# A minibinder against a DUF3828 domain-containing protein

The binder covered a surface of mixed character on a DUF3828 domain-containing protein from Hyphomicrobiales: glycine-rich loops, the exposed faces of nearby strands and part of a helix, with acidic side chains scattered among them. The 92-residue starting design lay against it with its second and third helices and the loop between them. All structures and binding outcomes here came from computational prediction, not from measurement.

Target sequence: MIMRIATRVQFTMAGLLAFSVTLARAAEPSPEAPIREAYAITIRQLAGSGARPVAAPWQPPNRDKLMSRSLAALFARDELFQTESGDMGHVGADPFLSGQDGEIKNLKVTVSEKPANGKALVTAAFRSFGQPISVRFRMVEENGAWKIDDIVNRVDGKDYPIRAELSQPYECGSFMKKPCKR

Starting binder: QDPEAERALREMKRELKKALRKYRRAMREAAENGASESELREIFGEFQKELFEIRQKFFFEHPSPSALNADAREAFAAYQAEARRELQRYLQ

Folding the sequences together gives this model.
Amino acid sequence: MIMRIATRVQFTMAGLLAFSVTLARAAEPSPEAPIREAYAITIRQLAGSGARPVAAPWQPPNRDKLMSRSLAALFARDELFQTESGDMGHVGADPFLSGQDGEIKNLKVTVSEKPANGKALVTAAFRSFGQPISVRFRMVEENGAWKIDDIVNRVDGKDYPIRAELSQPYECGSFMKKPCKR
Amino acid sequence: QDPEAERALREMKRELKKALRKYRRAMREAAENGASESELREIFGEFQKELFEIRQKFFFEHPSPSALNADAREAFAAYQAEARRELQRYLQ
Repeated sequence: MIMRIATRVQFTMAGLLAFSVTLARAAEPSPEAPIREAYAITIRQLAGSGARPVAAPWQPPNRDKLMSRSLAALFARDELFQTESGDMGHVGADPFLSGQDGEIKNLKVTVSEKPANGKALVTAAFRSFGQPISVRFRMVEENGAWKIDDIVNRVDGKDYPIRAELSQPYECGSFMKKPCKR
Repeated sequence: QDPEAERALREMKRELKKALRKYRRAMREAAENGASESELREIFGEFQKELFEIRQKFFFEHPSPSALNADAREAFAAYQAEARRELQRYLQ
């Protein structure tokens, strides 16, 4: 005589499988957020003690995340020149520092021109070895994300946009169809 | 060779040398007067700002990375390294 015990577990969820779409409060796209991220990277670079080098904001993988497509392409071209020539490119100082060396004290990042037509202006202000530094960023919106489109350093009442510097010609390289001597 | 560009490079190097001499004098005087670490770093910061100004002005006039511009960039790196070594010496 074989006794069979059949246990049926019925799981019934009565009436409450509505997806609760909690409207996640959309954080408004923030044109200053990529700038804060770039300066977090720069601060890590300046700390300089890690086992791996920290990629600059204008280097992979940060470049494509932080910069507009066209600005990223300009930095990529400068990187290619450096690789092919063995020389420094047009980027001869850190544009986030307005200098070849620096420190970042009391960083303040503000939107200095409100977003309009997919563009904004963001200013980073800080102290570097006691000196007040101010860097302006022209921001563009690409596919719902704010990107750095230009970096403007001001010296002696003149603006030095990195786009203008990076758009200058190269004397050799594959895009100049002239091999570099190493 | 472009003689105007070579002259501009020499003038820029003279500006760098003058800036470094000013920096060295300021550091020496501050150290002799018992300047704090913060005060010495501020003198270094003034040199950093002046160095960047000289860099931006020079490369505005000579927009192409060339052998001449590579020589200019090496000079900036050398003056930067010297200024850093001098700061470190005074902070010890």

## R55W + Q80H

Binder Arg55, in helix 2, lay against the target's Gly92 and Ala93, hydrogen-bonded to the His90 backbone and formed a salt bridge with Glu165. Gln80, in helix 3, touched target Gln100 and hydrogen-bonded to Asp101. Modeling suggested that the binder lost affinity upon these changes.

Trp55 met target Met88 and Gly92 and hydrogen-bonded to Glu165, while His80 kept only the Gln100 contact. Losing the salt bridge, the backbone bond or the Asp101 bond could each have contributed.

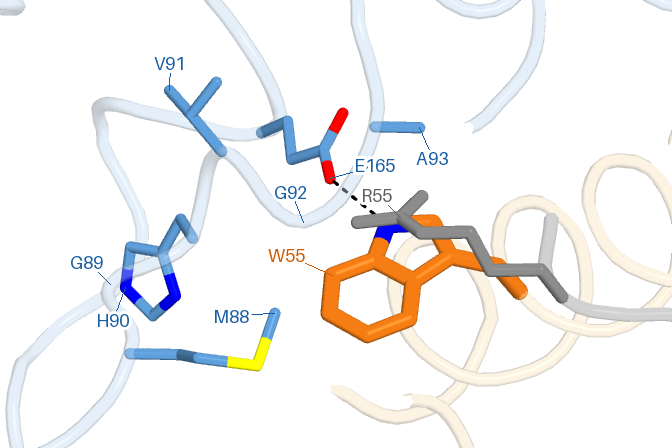
R55W near target His90, Gly92 and Glu165, with the old side chain gray, the new one orange and target residues blue. Dashes in these pictures mark polar contacts in a single prediction; the text counts only contacts that most of the models share.

## L51P

Binder Leu51, within helix 2, only grazed target Gln100. The proline variant was predicted to bind far less tightly than the starting design.

No reliable pose emerged. Proline lacks the backbone NH that a helix needs, so it probably distorted a main binding helix.

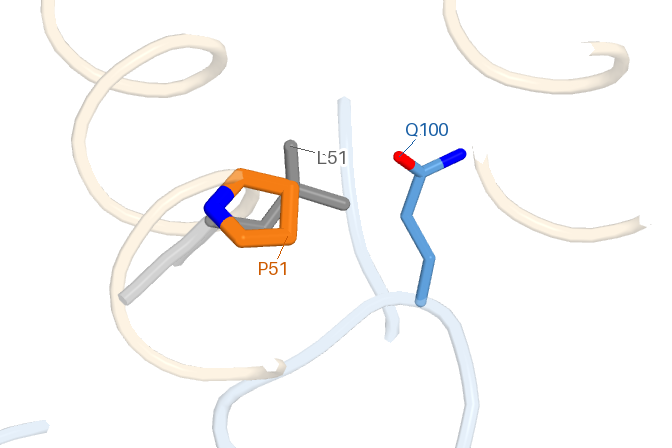
L51P beside target Gln100.

## F52L + R73K

Binder Phe52, in helix 2, covered target Ala93, Ser98, Gly99, Asn153 and Val155. Arg73, in helix 3, rested on target Met88 and Gly89 and hydrogen-bonded to the Gly89 backbone. There was reason to expect that these changes made binding neither stronger nor weaker.

Leu52 reached only Ser98 and Val155, while Lys73 kept Met88 and the backbone bond. Both preserved the old chemical character, and a new salt bridge from binder Arg41 to target Glu103 may have offset the reduced packing. The starting design remained the best so far.

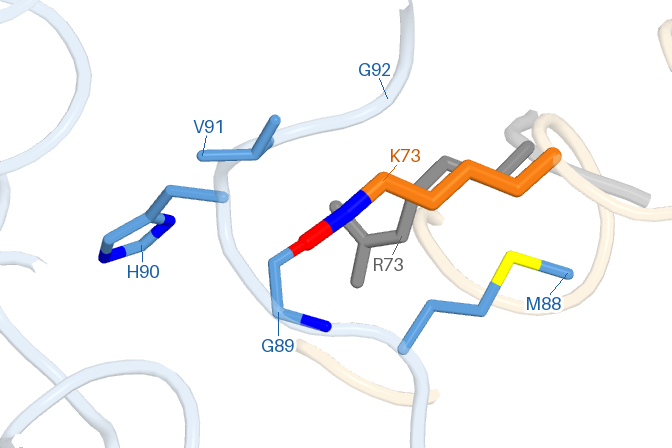
R73K beside the target loop from Met88 to Gly92.

## F52L + R55F + P65N + A67H

Along with Phe52 and Arg55, this variant replaced the binder's loop residue Pro65, which sat on target Pro169, and Ala67, whose backbone bonded to target Glu171. The model indicated a loss of affinity.

Leu52 touched only target Val155, Phe55 only Gly92, and Asn65 nothing consistently. His67 added packing and hydrogen bonding with Glu171, apparently too little to make up for the losses.

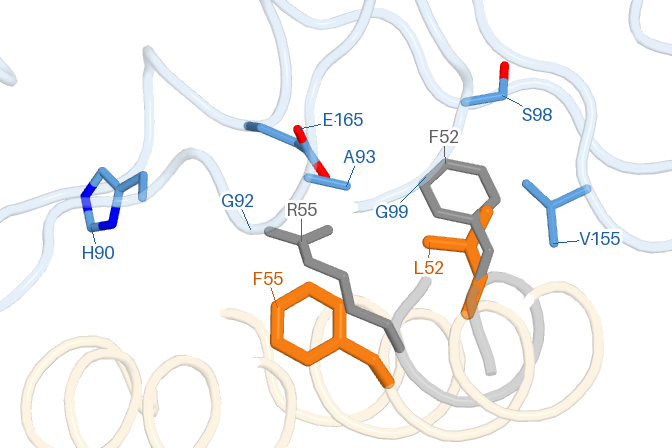
F52L and R55F near target Gly92, Ala93, Val155 and Glu165.

## R41Q + Q56D + K57N + F76Q

Binder Arg41 lay on target Phe129 and Gln56 on Tyr160, while Lys57 brushed Tyr160 and Phe76 brushed Gln100. This variant was predicted to bind much less tightly than the best design so far.

It could not be placed with confidence. Removing positive charges and adding a negative one may have suited the acidic surface poorly, but no single change could be blamed.

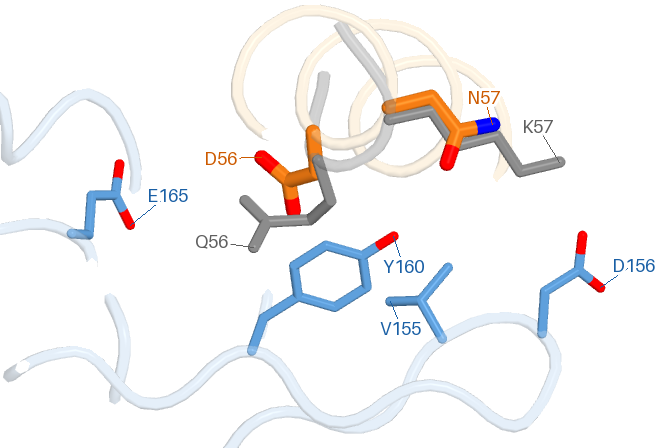
Q56D and K57N near target Asp156, Tyr160 and Glu165, with the variant laid onto the earlier design's pose.

## Q56A

This change shortened binder Gln56, the helix 2 residue resting on target Tyr160. It was expected to make binding weaker.

Ala56 still touched Tyr160, and binder Ser66 gained contact with target Glu171. The contact pattern did not explain the decline, though a methyl group probably covered less of the tyrosine ring.

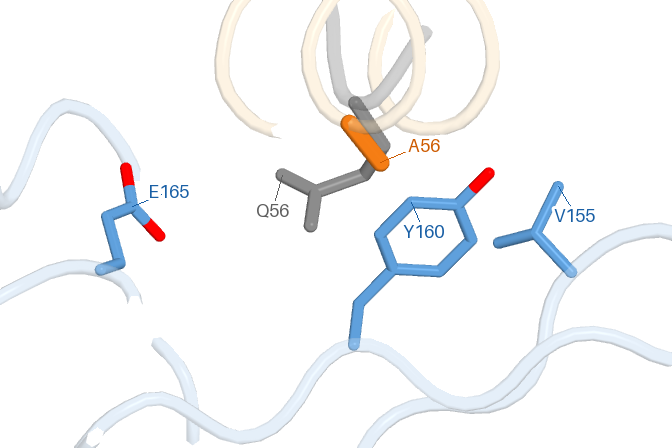
Q56A near target Val155, Tyr160 and Glu165.

## F52V + K57M + P65D + R73Q

These changes replaced the binder residues on the target's Ala93 and Val155 patch (Phe52), near Tyr160 (Lys57), on Pro169 (Pro65) and on Met88 and Gly89 (Arg73). Modeling suggested a large loss of affinity.

No dependable complex was found. Valine may have been too short for the patch, and the shift toward negative charge may also have hurt.

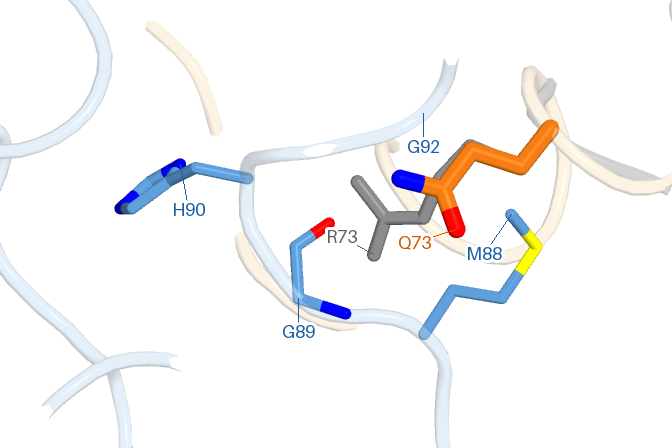
R73Q near target Met88, Gly89 and His90, with the variant laid onto the earlier design's pose.

## R41W + Q56I + F59N + S64Q

Binder Arg41 and Gln56 lay on target Phe129 and Tyr160 respectively. Phe59 skimmed target Gln168, and Ser64 in the loop had no lasting contact. The variant was predicted to bind about as tightly as the best design so far and was not kept.

Trp41 and Ile56 held the same aromatic partners, and Gln64 stayed free. Asn59 hydrogen-bonded to target Glu165, perhaps compensating for binder Arg55, which lost its bonds to Glu165 and His90.

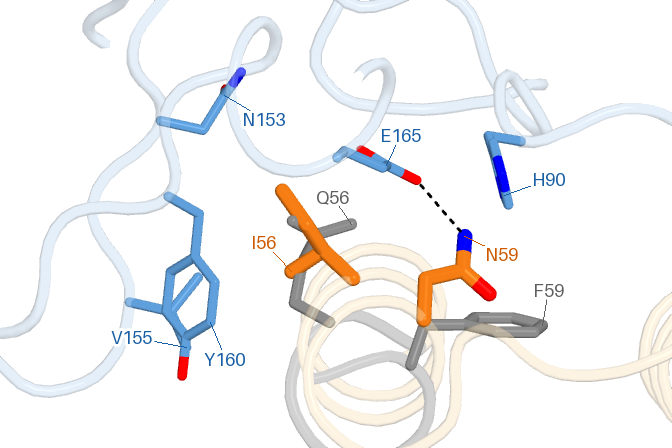
Q56I and F59N near target His90, Tyr160 and Glu165.

## E53K

Binder Glu53, in helix 2, lay against target Val155, next to Asp156. There was reason to expect that reversing its charge made binding stronger.

Lys53 kept the Val155 contact and formed a salt bridge with Asp156, probably turning a repulsion into an attraction. E53K was carried forward.

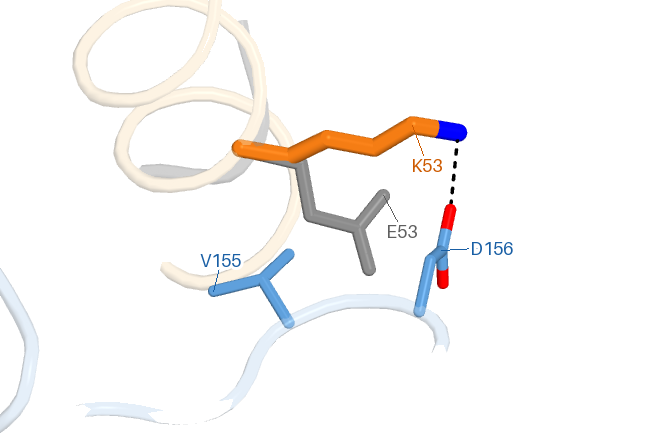
E53K beside target Val155 and Asp156.

## F44L + F60Y + E61A + P65I

In the updated design, binder Phe44 touched target Asp101 and Phe129, and Phe60 touched Tyr160, Pro161 and Glu165. Glu61 paired with target Lys158, and Pro65 sat on Pro169 and Tyr170. Upon these changes, modeled affinity fell sharply.

The pose became unreliable. Losing an aromatic ring, a salt bridge and a loop-stiffening proline together may have been too much, but their effects could not be separated.

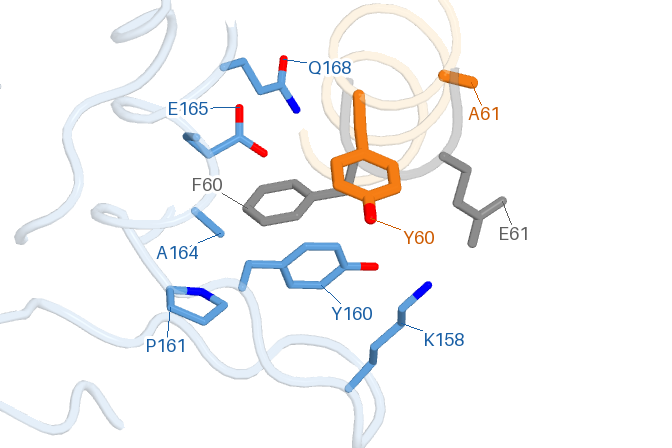
F60Y and E61A near target Lys158, Tyr160, Pro161 and Glu165.

## Q48V + A77I

Binder Gln48, in helix 2, touched target Asp101 and hydrogen-bonded to its backbone. Ala77, in helix 3, had no consistent partner. This variant was predicted to bind more tightly than the best design so far.

Val48 stayed against Asp101 without the hydrogen bond, and Ile77 reached target Met88. Binder Arg73 gained a bond to the Met88 backbone but lost a salt bridge to Asp87, and Gln80 lost its bond to Asp101. Added nonpolar packing plausibly outweighed the polar losses, though neither change was tried alone. Both were carried forward.

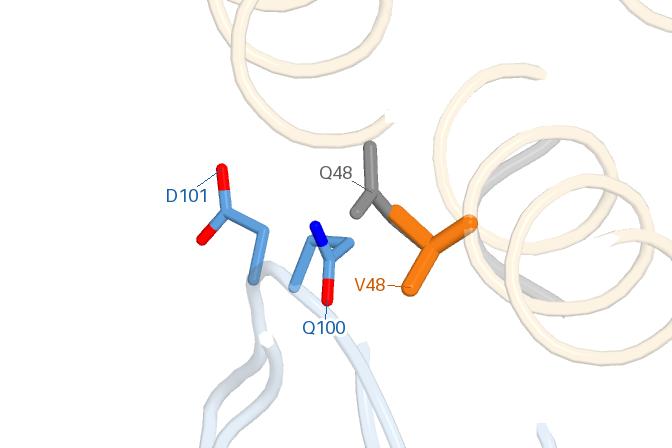
Q48V beside target Gln100 and Asp101.

## E46K + F76Y

Binder Glu46, in helix 2, and Phe76, in helix 3, made only glancing contact with target Gln131 and Gln100 respectively. The changes were expected to leave binding neither stronger nor weaker.

Lys46 remained marginal, with no salt bridge like that of Lys53. Tyr76 settled against Gln100, while binder Pro65 slipped off target Pro169, so small gains and losses may have canceled. The pair was not kept.

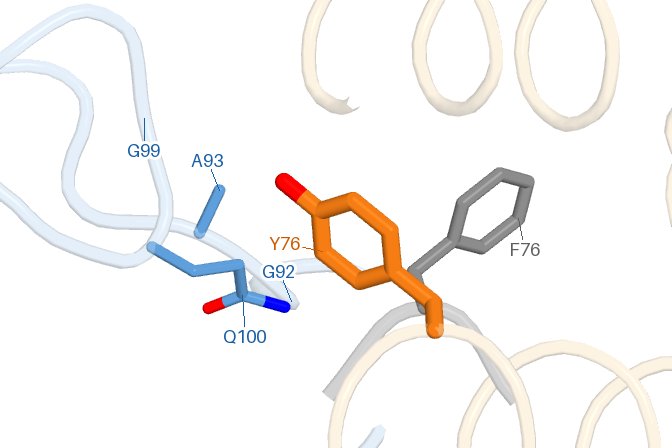
F76Y near target Gly92, Ala93, Gly99 and Gln100.

## R55L

This change isolated binder Arg55, which bridged the target's His90 backbone and Glu165 while lying over Gly92 and Ala93. Modeling suggested that the binder lost affinity.

Leu55 preserved the packing but could form neither polar bond, and some contacts elsewhere loosened. As with tryptophan and phenylalanine, a largely nonpolar side chain seemed a poor substitute for arginine here.

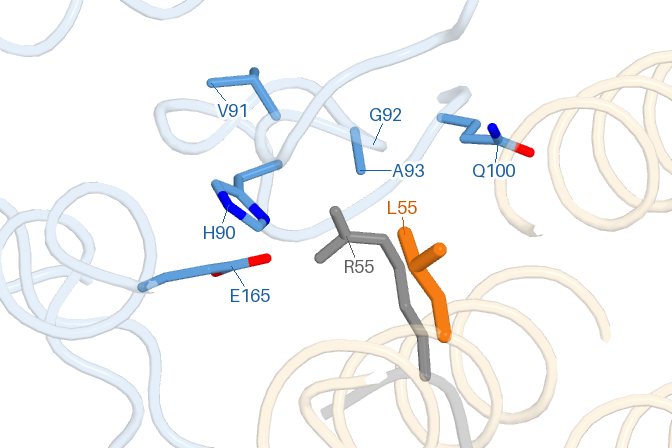
R55L near target His90, Gly92, Ala93 and Glu165.

## F59V

Binder Phe59, late in helix 2, lightly touched target Glu165 and Gln168. The valine variant was predicted to bind about as tightly as the best design so far.

Val59 lay against Glu165, and its backbone bonded to Gln168. The ring appeared dispensable, consistent with the earlier Asn59 variant, but the change was not adopted.

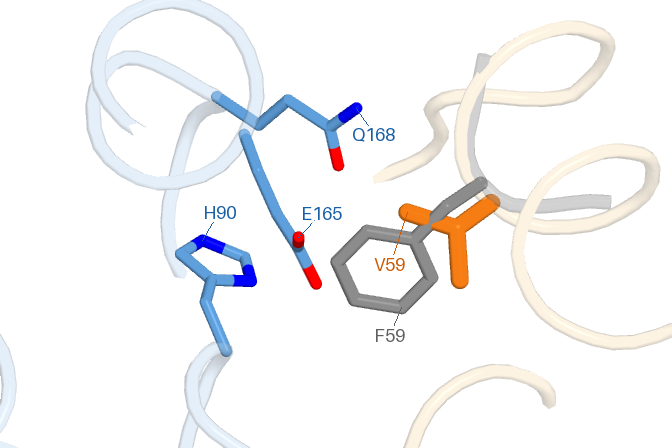
F59V near target His90, Glu165 and Gln168.

## E46Q + R55N + F60H + A70K

Binder Glu46 skimmed target Gln131, Arg55 bridged His90 and Glu165, Phe60 covered Tyr160, Ala164 and Glu165, and Ala70 in helix 3 touched Asp87. There was reason to expect little difference in binding, and the variant was not kept.

Gln46 stayed peripheral, Asn55 bonded to target Gln100, and Lys70 only brushed Gly86 and Asp87. His60 now hydrogen-bonded to Glu165 and binder Arg73 to the His90 backbone, so other residues may have taken over the roles of Arg55.

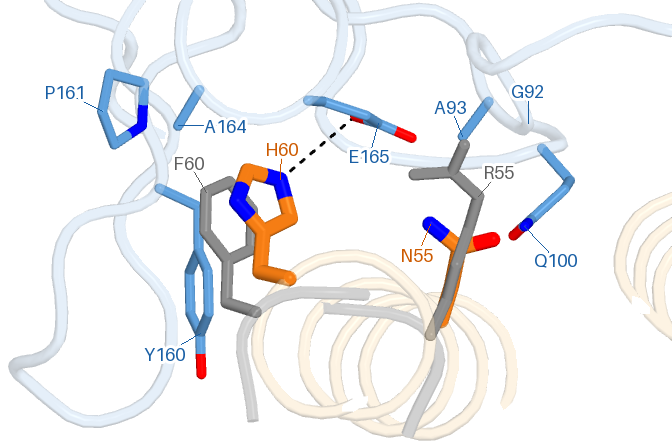
F60H and R55N near target Gln100, Tyr160 and Glu165.

## F52R + R55K + R73K + Q80A

Binder Phe52 and Arg55 held their central sites around target Ala93. Arg73 engaged target Phe81, Met88, Gly89 and Glu171, and Gln80 touched Gln100 and Asp101. The model pointed to a steep loss of affinity.

No credible pose was obtained. Burying arginine's charge on the uncharged patch under position 52 was a plausible cause, though it was not tested alone.

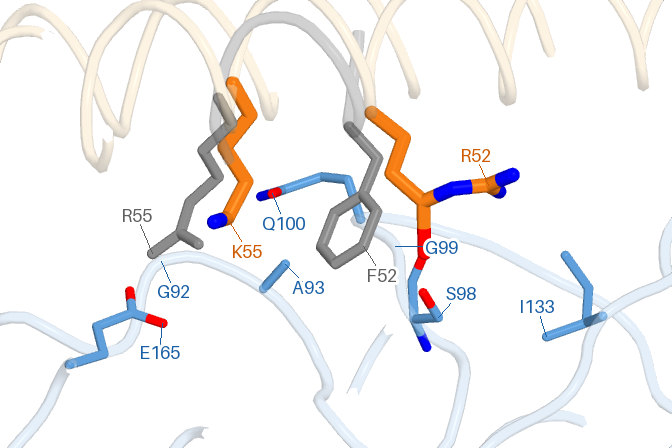
F52R and R55K near target Ala93, Ser98, Gly99 and Glu165.

## E42A + E46T + Q56R + L68M

Binder Glu42 and Glu46 grazed the target around Gln131, Gln56 rested on Tyr160, and Leu68 in helix 3 touched Gln168. This variant was predicted to bind far less tightly than the best design so far.

The complex was too uncertain for contacts to explain why. Arg56 might have crowded Tyr160, and a more positive net charge was evidently not enough by itself.

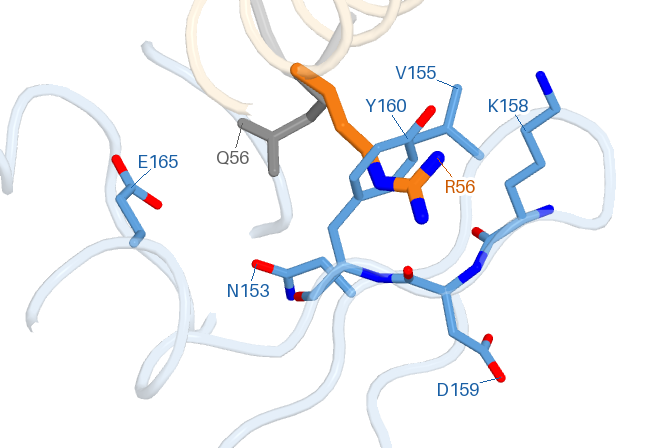
Q56R near target Lys158, Tyr160 and Glu165, with the variant laid onto the earlier design's pose.

## F44Y + L51F + S66P + A70K

Binder Phe44 touched target Asp101 and Phe129, and Leu51 grazed Gln100. Ser66, at the start of helix 3, had no stable contact, and Ala70 touched target Asp87. These changes were expected to make binding stronger.

Tyr44 kept its packing and added a hydrogen bond to Asp101, while Phe51 rested on Gln100. Pro66 nestled against target Phe81, Gly89, His90 and Tyr170, and Lys70 formed a salt bridge with Asp87. Unlike position 51, the start of a helix can readily accommodate proline. Any of these may have contributed, though Lys70 had earlier appeared without a salt bridge or a net gain. All were kept.

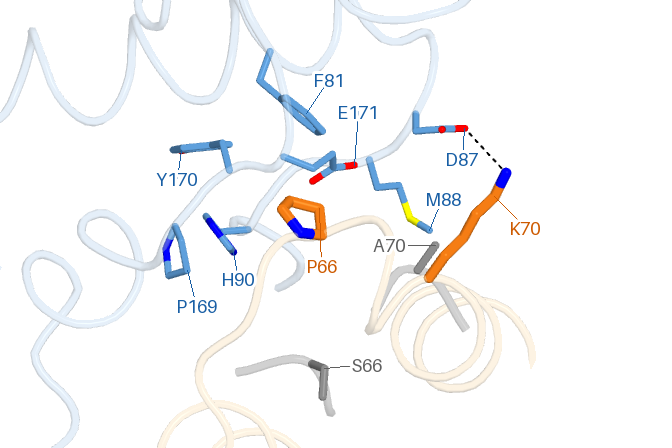
S66P and A70K near target Phe81, Asp87, His90 and Tyr170, with the old binder laid onto the new pose.

## The final design

The best design overall combined F44Y + Q48V + L51F + E53K + S66P + A70K + A77I. It was predicted to bind far more tightly than the starting design, with a confidently modeled interface.

Final binder: QDPEAERALREMKRELKKALRKYRRAMREAAENGASESELREIYGEFVKEFFKIRQKFFFEHPSPPALNKDAREAFIAYQAEARRELQRYLQ

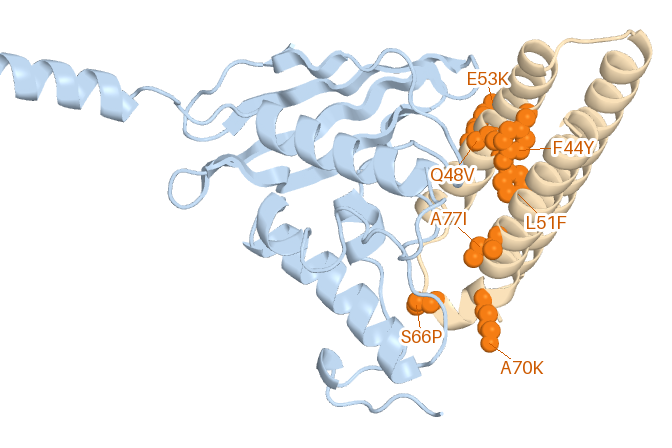
The whole final complex, with the target pale blue, the binder pale orange and the side chains that differ from the start as orange spheres.

## What the predictions favored

In helix 2, the predictions favored a large hydrophobic residue at binder position 52 over target Ala93 and Val155, arginine at 55 between the His90 backbone and Glu165, and lysine at 53 opposite Asp156. Target Tyr160 was well served by Phe60 and a medium-sized, uncharged side chain at 56. Binder Tyr44, Val48 and Phe51 covered target Phe129, Asp101 and Gln100, although their support came only from combined changes.

In the loop and helix 3, the favored design placed prolines at 65 and 66 against target Tyr170, and isoleucine at 77 beside Arg73 on Met88. Basic residues at 70, 41 and 84 met target Asp87, Glu103 and Asp101 respectively. Binder positions 46 and 59 appeared tolerant.

The predictions argued against proline inside helix 2, alanine at 56 and nonpolar replacements for Arg55. Less certainly, they disfavored a short or charged residue at 52, a charged one at 56 and the loss of Pro65. Positive charge appeared useful where it could reach a specific acidic side chain on the target.